Side-chain swaps in a minibinder against a Variovorax paradoxus DUF1795 protein

The site on the DUF1795 domain-containing protein from Variovorax paradoxus posed a problem of mixed chemistry. Its helices presented methionine and leucine side chains, while its strands carried arginines and other polar groups that are costly to remove from water. A 67-residue minibinder had to accommodate both kinds of surface. All structures and changes in binding described here were computed, and none was confirmed by measurement.

Target sequence: MKLEHGVTINMPVDWIPSNSAGRQAMLGKMMSTSGDAERIARGESTTTTLLARHVGPQPFGTSVRIVSQPHNASEINITTVTEDDLRAYSKQAETLMSNTLRSLNMELLKLSPLRRVKLAGRPALFSEAVETTPRGNLYVRQYIVATSDHNFRVTFHMQDSERATWMPMVELMERSIKLAD

Starting binder sequence: MDDDDDDYSDASAFEFFAKRKTKDGEEERFAFAIVFFDDRVIVFYVDEDGKFKKYEYDDDGDYVEVV

Backbone model:
Amino acid sequence: MKLEHGVTINMPVDWIPSNSAGRQAMLGKMMSTSGDAERIARGESTTTTLLARHVGPQPFGTSVRIVSQPHNASEINITTVTEDDLRAYSKQAETLMSNTLRSLNMELLKLSPLRRVKLAGRPALFSEAVETTPRGNLYVRQYIVATSDHNFRVTFHMQDSERATWMPMVELMERSIKLAD
Amino acid sequence: MDDDDDDYSDASAFEFFAKRKTKDGEEERFAFAIVFFDDRVIVFYVDEDGKFKKYEYDDDGDYVEVV
Repeated sequence: MKLEHGVTINMPVDWIPSNSAGRQAMLGKMMSTSGDAERIARGESTTTTLLARHVGPQPFGTSVRIVSQPHNASEINITTVTEDDLRAYSKQAETLMSNTLRSLNMELLKLSPLRRVKLAGRPALFSEAVETTPRGNLYVRQYIVATSDHNFRVTFHMQDSERATWMPMVELMERSIKLAD
Repeated sequence: MDDDDDDYSDASAFEFFAKRKTKDGEEERFAFAIVFFDDRVIVFYVDEDGKFKKYEYDDDGDYVEVV
């Protein structure tokens, strides 16, 4: 499956792309209002390039999302970031994510520190998390990877109790990701 | 469990960084989160007074503060 900004991923037949991904791409354009709005305006280029869900019985929880943005000078540079900086960023992420999830009636149970891995043959950052929701716990895998023009966040969700069911498909999708410069 | 609030079922926050000026006029890096749902986007950050803020896109593409 070929996506915007030179991303390709092999999608299993039971994982169906959502039409709402196009709406979220259009909503990535922000209007400036105040100094806070300008600081958030970086999200105007932030788009959901892919959202796909498994079609099986839902309460929810099994999905892949790829979010893209043009390079942001304030973001982590994957190739130059120090281990001390990664630890500081991981602590900031944990605090923000915990507050964000609580505001959505969820909790952050675990968040691994960002660590260096490879994705699509490129340096990437990886973390994993467990989130509680009113409908059950989610296991989350997230990659941060870049091309010359864009940053990408690749996120997999699955019910935490169903890791053995989903991880084989998720690993196939992870290995299939290609990024073009 | 019913499908009320089901729009957050795959909500995963993605932290991003931007720059802002402090009250002392210095530049600081701050984090914000973008949370994607099926049909909406919500942005979270901590403002310069330490208050947690929540904004949602409306149909016109403007941010609307959500209390």

Each mutant was made from the incumbent, meaning the best design at that point, and was compared with it.

(1) Predicted binding strength for the Y8R mutant was lower than for the incumbent. In a binder loop, Tyr8 had only grazed target Leu104 and Met106, and with arginine no reliable complex was obtained. A charge may have suited these nonpolar neighbours poorly.

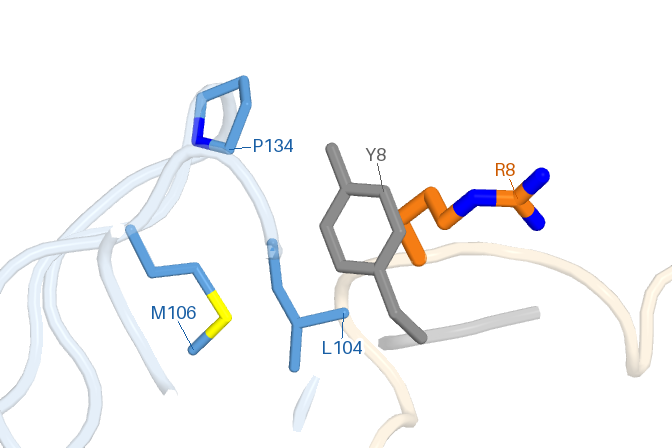
Y8R near target Leu104, Met106 and Pro134, with the old side chain gray, the new one orange and target residues blue. In every panel, a dashed line is a polar contact in that particular model; a bond that most other predictions lack is treated as absent in the text.

(2) With V35Y, affinity for the target was expected to decrease. Val35, on the binder's second strand, had rested against target Leu104, whereas the mutant could not be placed with confidence. The tyrosine ring was possibly too large for that space.

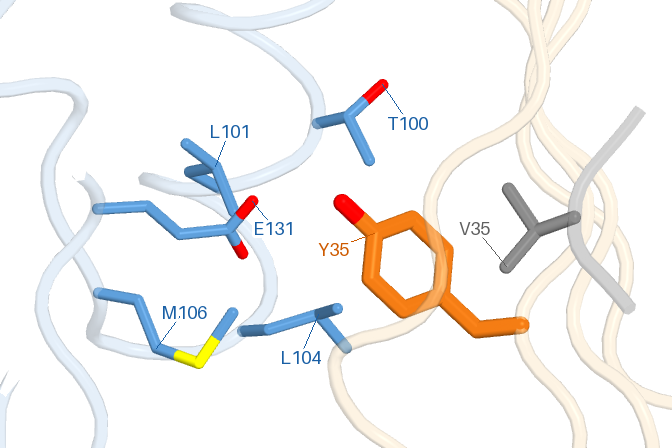
V35Y with target Thr100, Leu101, Leu104, Met106 and Glu131.

(3) The prediction placed A13T below the incumbent. Ala13, on the binder's first strand, had touched target Met97. Threonine added a branch and a hydroxyl, but the mutant's binding mode was uncertain, and the contacts did not explain the decline.

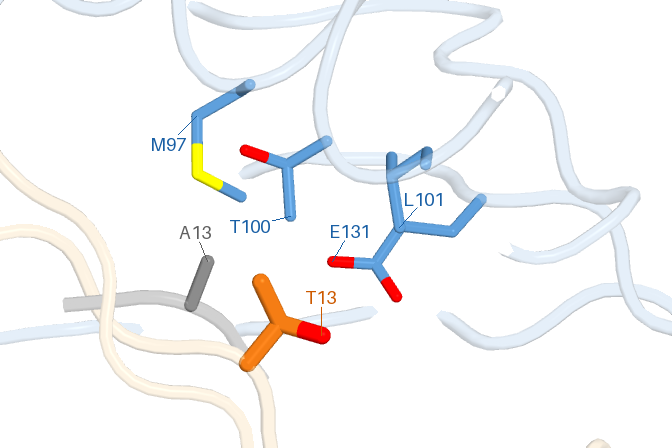
A13T with target Met97, Thr100, Leu101 and Glu131.

(4) Modelled binding for the mutant combining F16K, R29K and F52L seemed weaker than for the incumbent. On the binder's strands, Phe16 had lain against target Gln69 and Arg153, Arg29 had brushed Tyr89, and Phe52 had met Asn99. No dependable pose emerged. Removing two aromatic rings may have cost packing, although no single swap could be blamed.

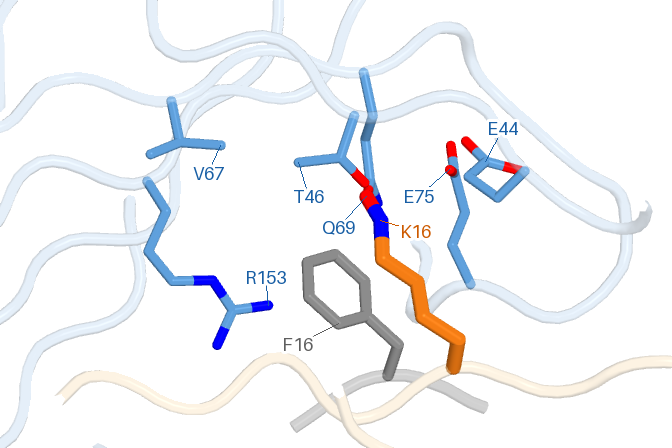
F16K with target Val67, Gln69, Glu75 and Arg153.

(5) With F16Y, F36L and F37D together, affinity was predicted to fall. Binder Phe16 had contacted target Gln69 and Arg153, while on the second strand Phe36 had covered target Thr46, Arg65 and Val67, and Phe37 had covered Leu104. The mutant's placement was unresolved. A carboxylate beside leucine was one plausible liability, but it was not tested alone.

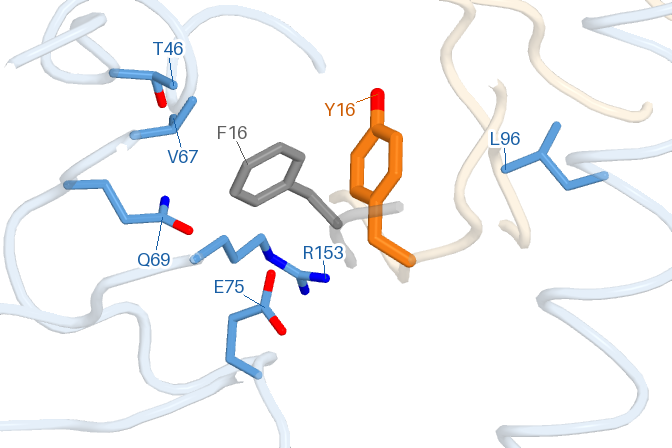
F16Y, laid onto the earlier design's pose, with target Val67, Gln69, Glu75 and Arg153.

(6) The calculation ranked E15I above the incumbent. At this first-strand position, both residues packed against target Ala93 and Met97 and formed a backbone hydrogen bond with Arg153. Isoleucine probably fitted these nonpolar helix residues without the cost of burying a charge. Binder Ala13 gained a backbone hydrogen bond to target Gln142 and binder Phe44 reached Ser103, while binder Tyr57 lost its bond to the Leu27 backbone. E15I was carried forward.

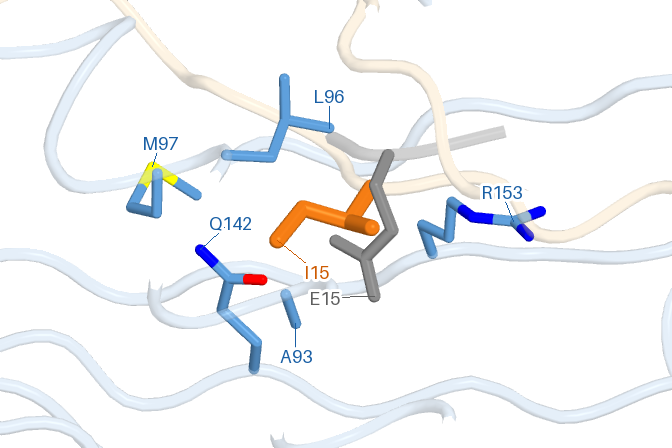
E15I with target Ala93, Met97, Gln142 and Arg153.

(7) Computed binding strength for the Y45F, F52Y and G61V mutant was lower than for the incumbent. Binder Tyr45, on the third strand, had contacted target Asp36 and Ile40, and Phe52, on the fourth, had contacted Asn99 and Thr100. Gly61, in a binder loop, had skimmed target Lys29. Without a trustworthy model of the mutant complex, the cause remained open.

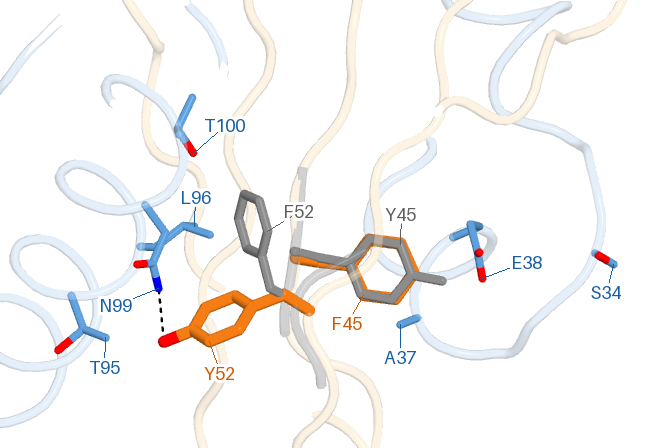
F52Y and Y45F with target Ala37, Glu38, Leu96, Asn99 and Thr100.

(8) With A31F, affinity was expected to drop. Ala31, on the binder's second strand, had scarcely reached target Gln92 and Leu96, whereas phenylalanine packed against Tyr89 and Gln92. The added contact did not explain the loss, though so large a ring may have been awkward to fit against the helix.

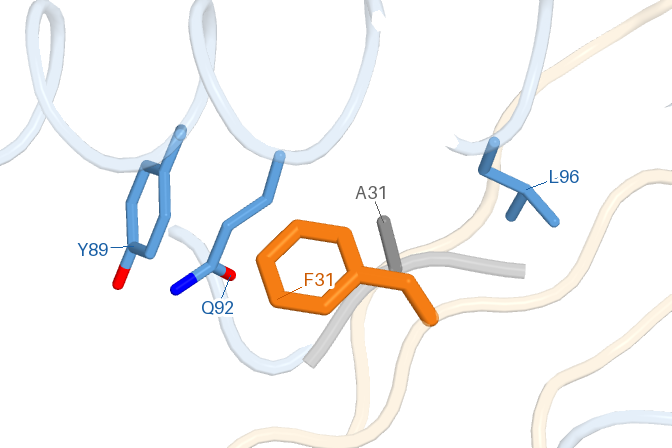
A31F with target Tyr89, Gln92 and Leu96.

(9) The prediction put G61D about level with the incumbent. In this binder loop, a marginal contact with target Lys29 became a backbone hydrogen bond. Among other changes, binder Asp38 gained a salt bridge to target Arg23, while binder Tyr8 left Leu104. Gains and losses may have offset each other, and the swap was not retained.

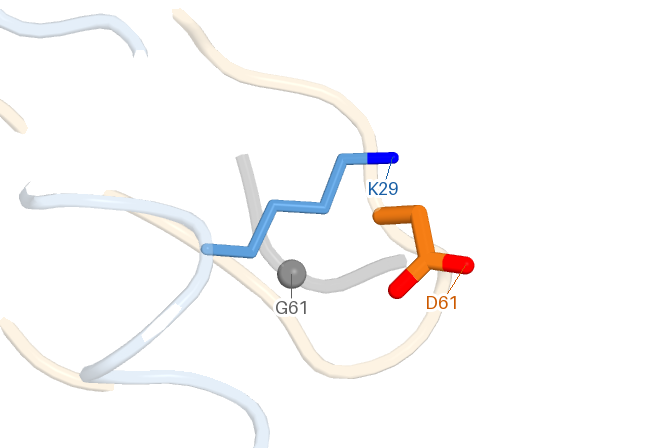
G61D with target Lys29.

(10) Predicted binding for the D6A, R20L and Y63V mutant was far weaker than for the incumbent. In the binder's loops, Asp6 had lacked a steady partner and Tyr63 had lightly touched target Met26 and Lys29. Arg20, on the first strand, had formed a salt bridge with target Asp36 and lain against Arg39. No credible pose was found. Losing that salt bridge may have mattered, but its effect was not isolated.

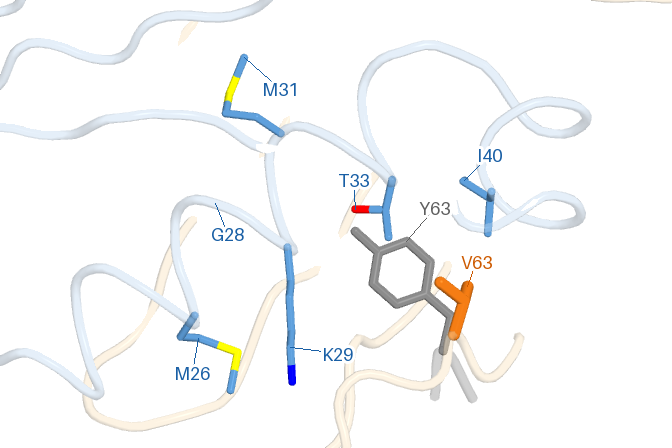
Y63V with target Met26, Gly28, Lys29 and Met31.

(11) With F30L, affinity was predicted to decrease sharply. Phe30, on the binder's second strand, had packed against target Arg39, and the mutant could not be positioned reliably. An aromatic face can attract a guanidinium group, an interaction that leucine presumably could not replace.

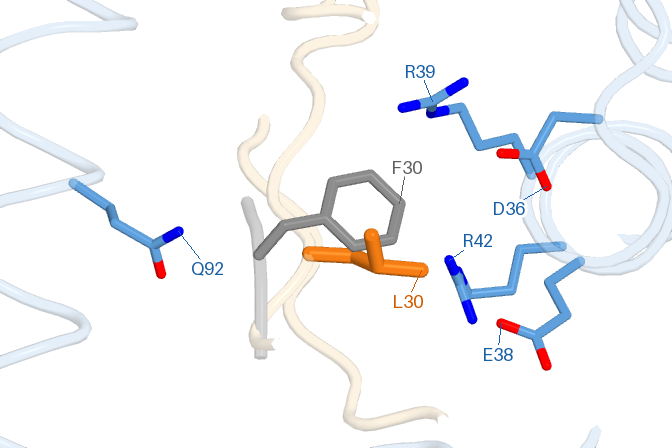
F30L with target Asp36, Glu38, Arg39 and Arg42.

(12) Modelling placed S12E above the incumbent. Ser12, on the binder's first strand, had touched and hydrogen-bonded to target Arg65. Glutamate formed a salt bridge with that arginine, hydrogen-bonded to Ser63 and packed against His157, suggesting that a longer, acidic side chain complemented this basic patch. Binder Asp7 and Ser9 also gained contacts with target Arg135 and Thr133, respectively. S12E joined E15I in the incumbent.

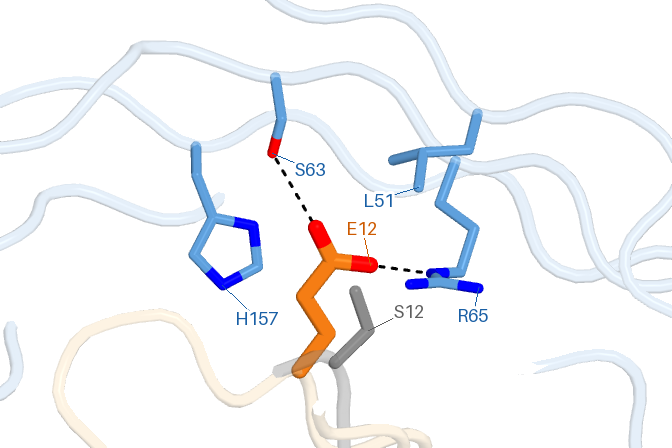
S12E with target Leu51, Ser63, Arg65 and His157.

(13) Computed binding strength for the A13T, A31V and G61D mutant was higher than for the incumbent. Binder Ala31 had made a backbone hydrogen bond to target Gln92, whereas Val31 nestled among Tyr89, Gln92, Ala93 and Leu96. Binder Thr13 kept the contact with target Met97, and position 61 had no steady partner before or after. A compact valine may have filled the space better than alanine or phenylalanine. However, the other two swaps had been tried alone only in earlier backgrounds, so credit could not be assigned. All three were carried forward.

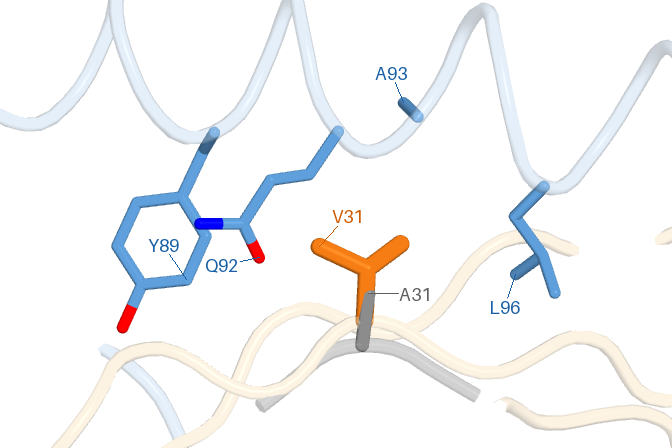
A31V with target Tyr89, Gln92, Ala93 and Leu96.

(14) With D10N, F36R and Y45F, affinity was expected to increase. In the binder's loop, Asp10 had only grazed target Arg53 and Pro59, whereas Asn10 packed against Arg53 and hydrogen-bonded to it. Binder Phe45 stayed on target Asp36, exchanged Ala37 for Ile40 and lacked the tyrosine's bond to Glu38. Binder Arg36 kept contact with target Arg65 but lost Val67, and its charge lay close to Arg23 and Arg65, normally an unfavorable arrangement. Elsewhere, binder Tyr8 engaged target Met106 and the Leu104 backbone, binder Thr13 bonded to Glu131, and binder Glu12 lost its bond to Ser63. All three swaps were kept, their separate contributions unknown.

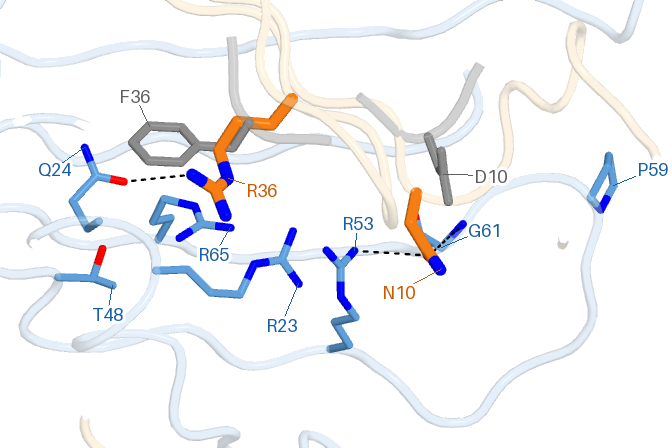
F36R and D10N with target Arg23, Arg53, Pro59 and Arg65.

(15) The calculation ranked I15F far below the incumbent. Binder Ile15 had packed against target Met97 and Leu111, with backbone hydrogen bonds to Gln142 and Arg153. Phenylalanine additionally reached Ala93, Leu114 and Ser127, but the binder shifted and the Arg153 bond disappeared. Binder Phe14 also left target Arg65 and Thr155. The ring probably pushed the first strand out of position.

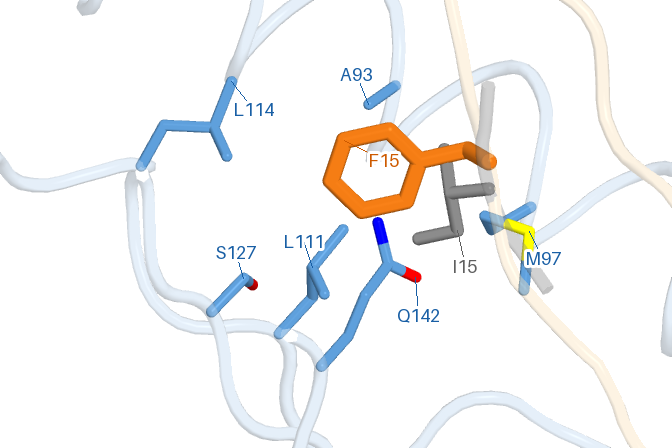
I15F with target Ala93, Met97, Leu111, Leu114, Ser127 and Gln142.

(16) Predicted binding for the N10Y, F32W and K54I mutant was weaker than for the incumbent. Binder Tyr10 lay against target Leu51 and Arg53 without asparagine's hydrogen bond. On the second strand, Trp32 met target Met31 where phenylalanine had met Ile40. On the fourth, Ile54 contacted target Thr100 where lysine had brushed Ser103 and Leu104. The binder moved, losing the contacts of its Tyr8 with Leu104 and Met106 and the salt bridge from its Glu12 to Arg53. Added bulk may have driven the movement, and none of these swaps was kept.

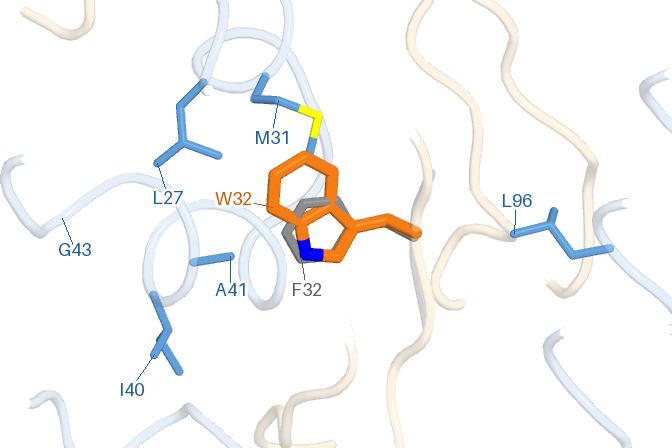
F32W with target Leu27, Met31 and Ile40.

The best design overall was mutant 14, which carried D10N, S12E, A13T, E15I, A31V, F36R, Y45F and G61D. It was predicted to bind far better than the starting design, and its interface was modelled with confidence.

Final binder sequence: MDDDDDDYSNAETFIFFAKRKTKDGEEERFVFAIVRFDDRVIVFFVDEDGKFKKYEYDDDDDYVEVV

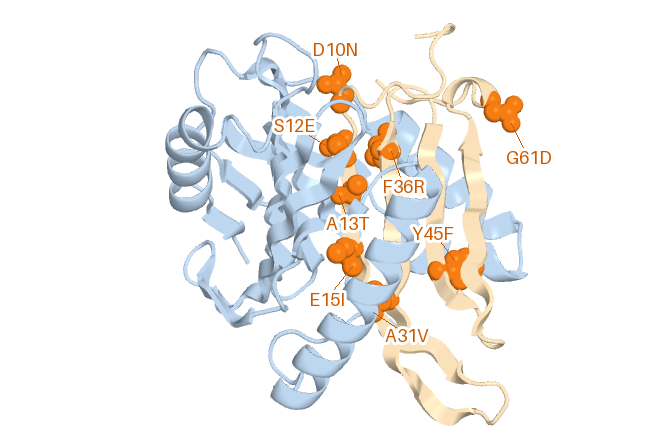
The whole final complex, with the target pale blue, the binder pale orange and side chains that differ from the start as orange spheres.

Overall, the predictions favored a binder whose first strand was held by backbone hydrogen bonds and matched a different chemistry on each face. On the polar side, acidic Glu12 paired with target Arg53 and Arg65, with Asn10 hydrogen-bonding nearby and Phe14 and Phe16 lying against arginines. On the nonpolar side, aliphatic Ile15 met target Met97 and Leu111, and Phe17 packed among Ile76, Tyr89 and their neighbours. Binder Val31, Val35, Phe37, Phe44 and Phe52 covered the target helix from Tyr89 to Leu104. Aromatic residues were preferred to the alternatives tried at binder positions 8 and 30, whereas Asn10, Thr13, Val31, Arg36, Phe45 and Asp61 were favored only in combination. The predictions argued against charge beside nonpolar target residues, as at binder positions 8 and 15, and against large rings at positions 15, 31 and 35, even where a ring touched more of the target.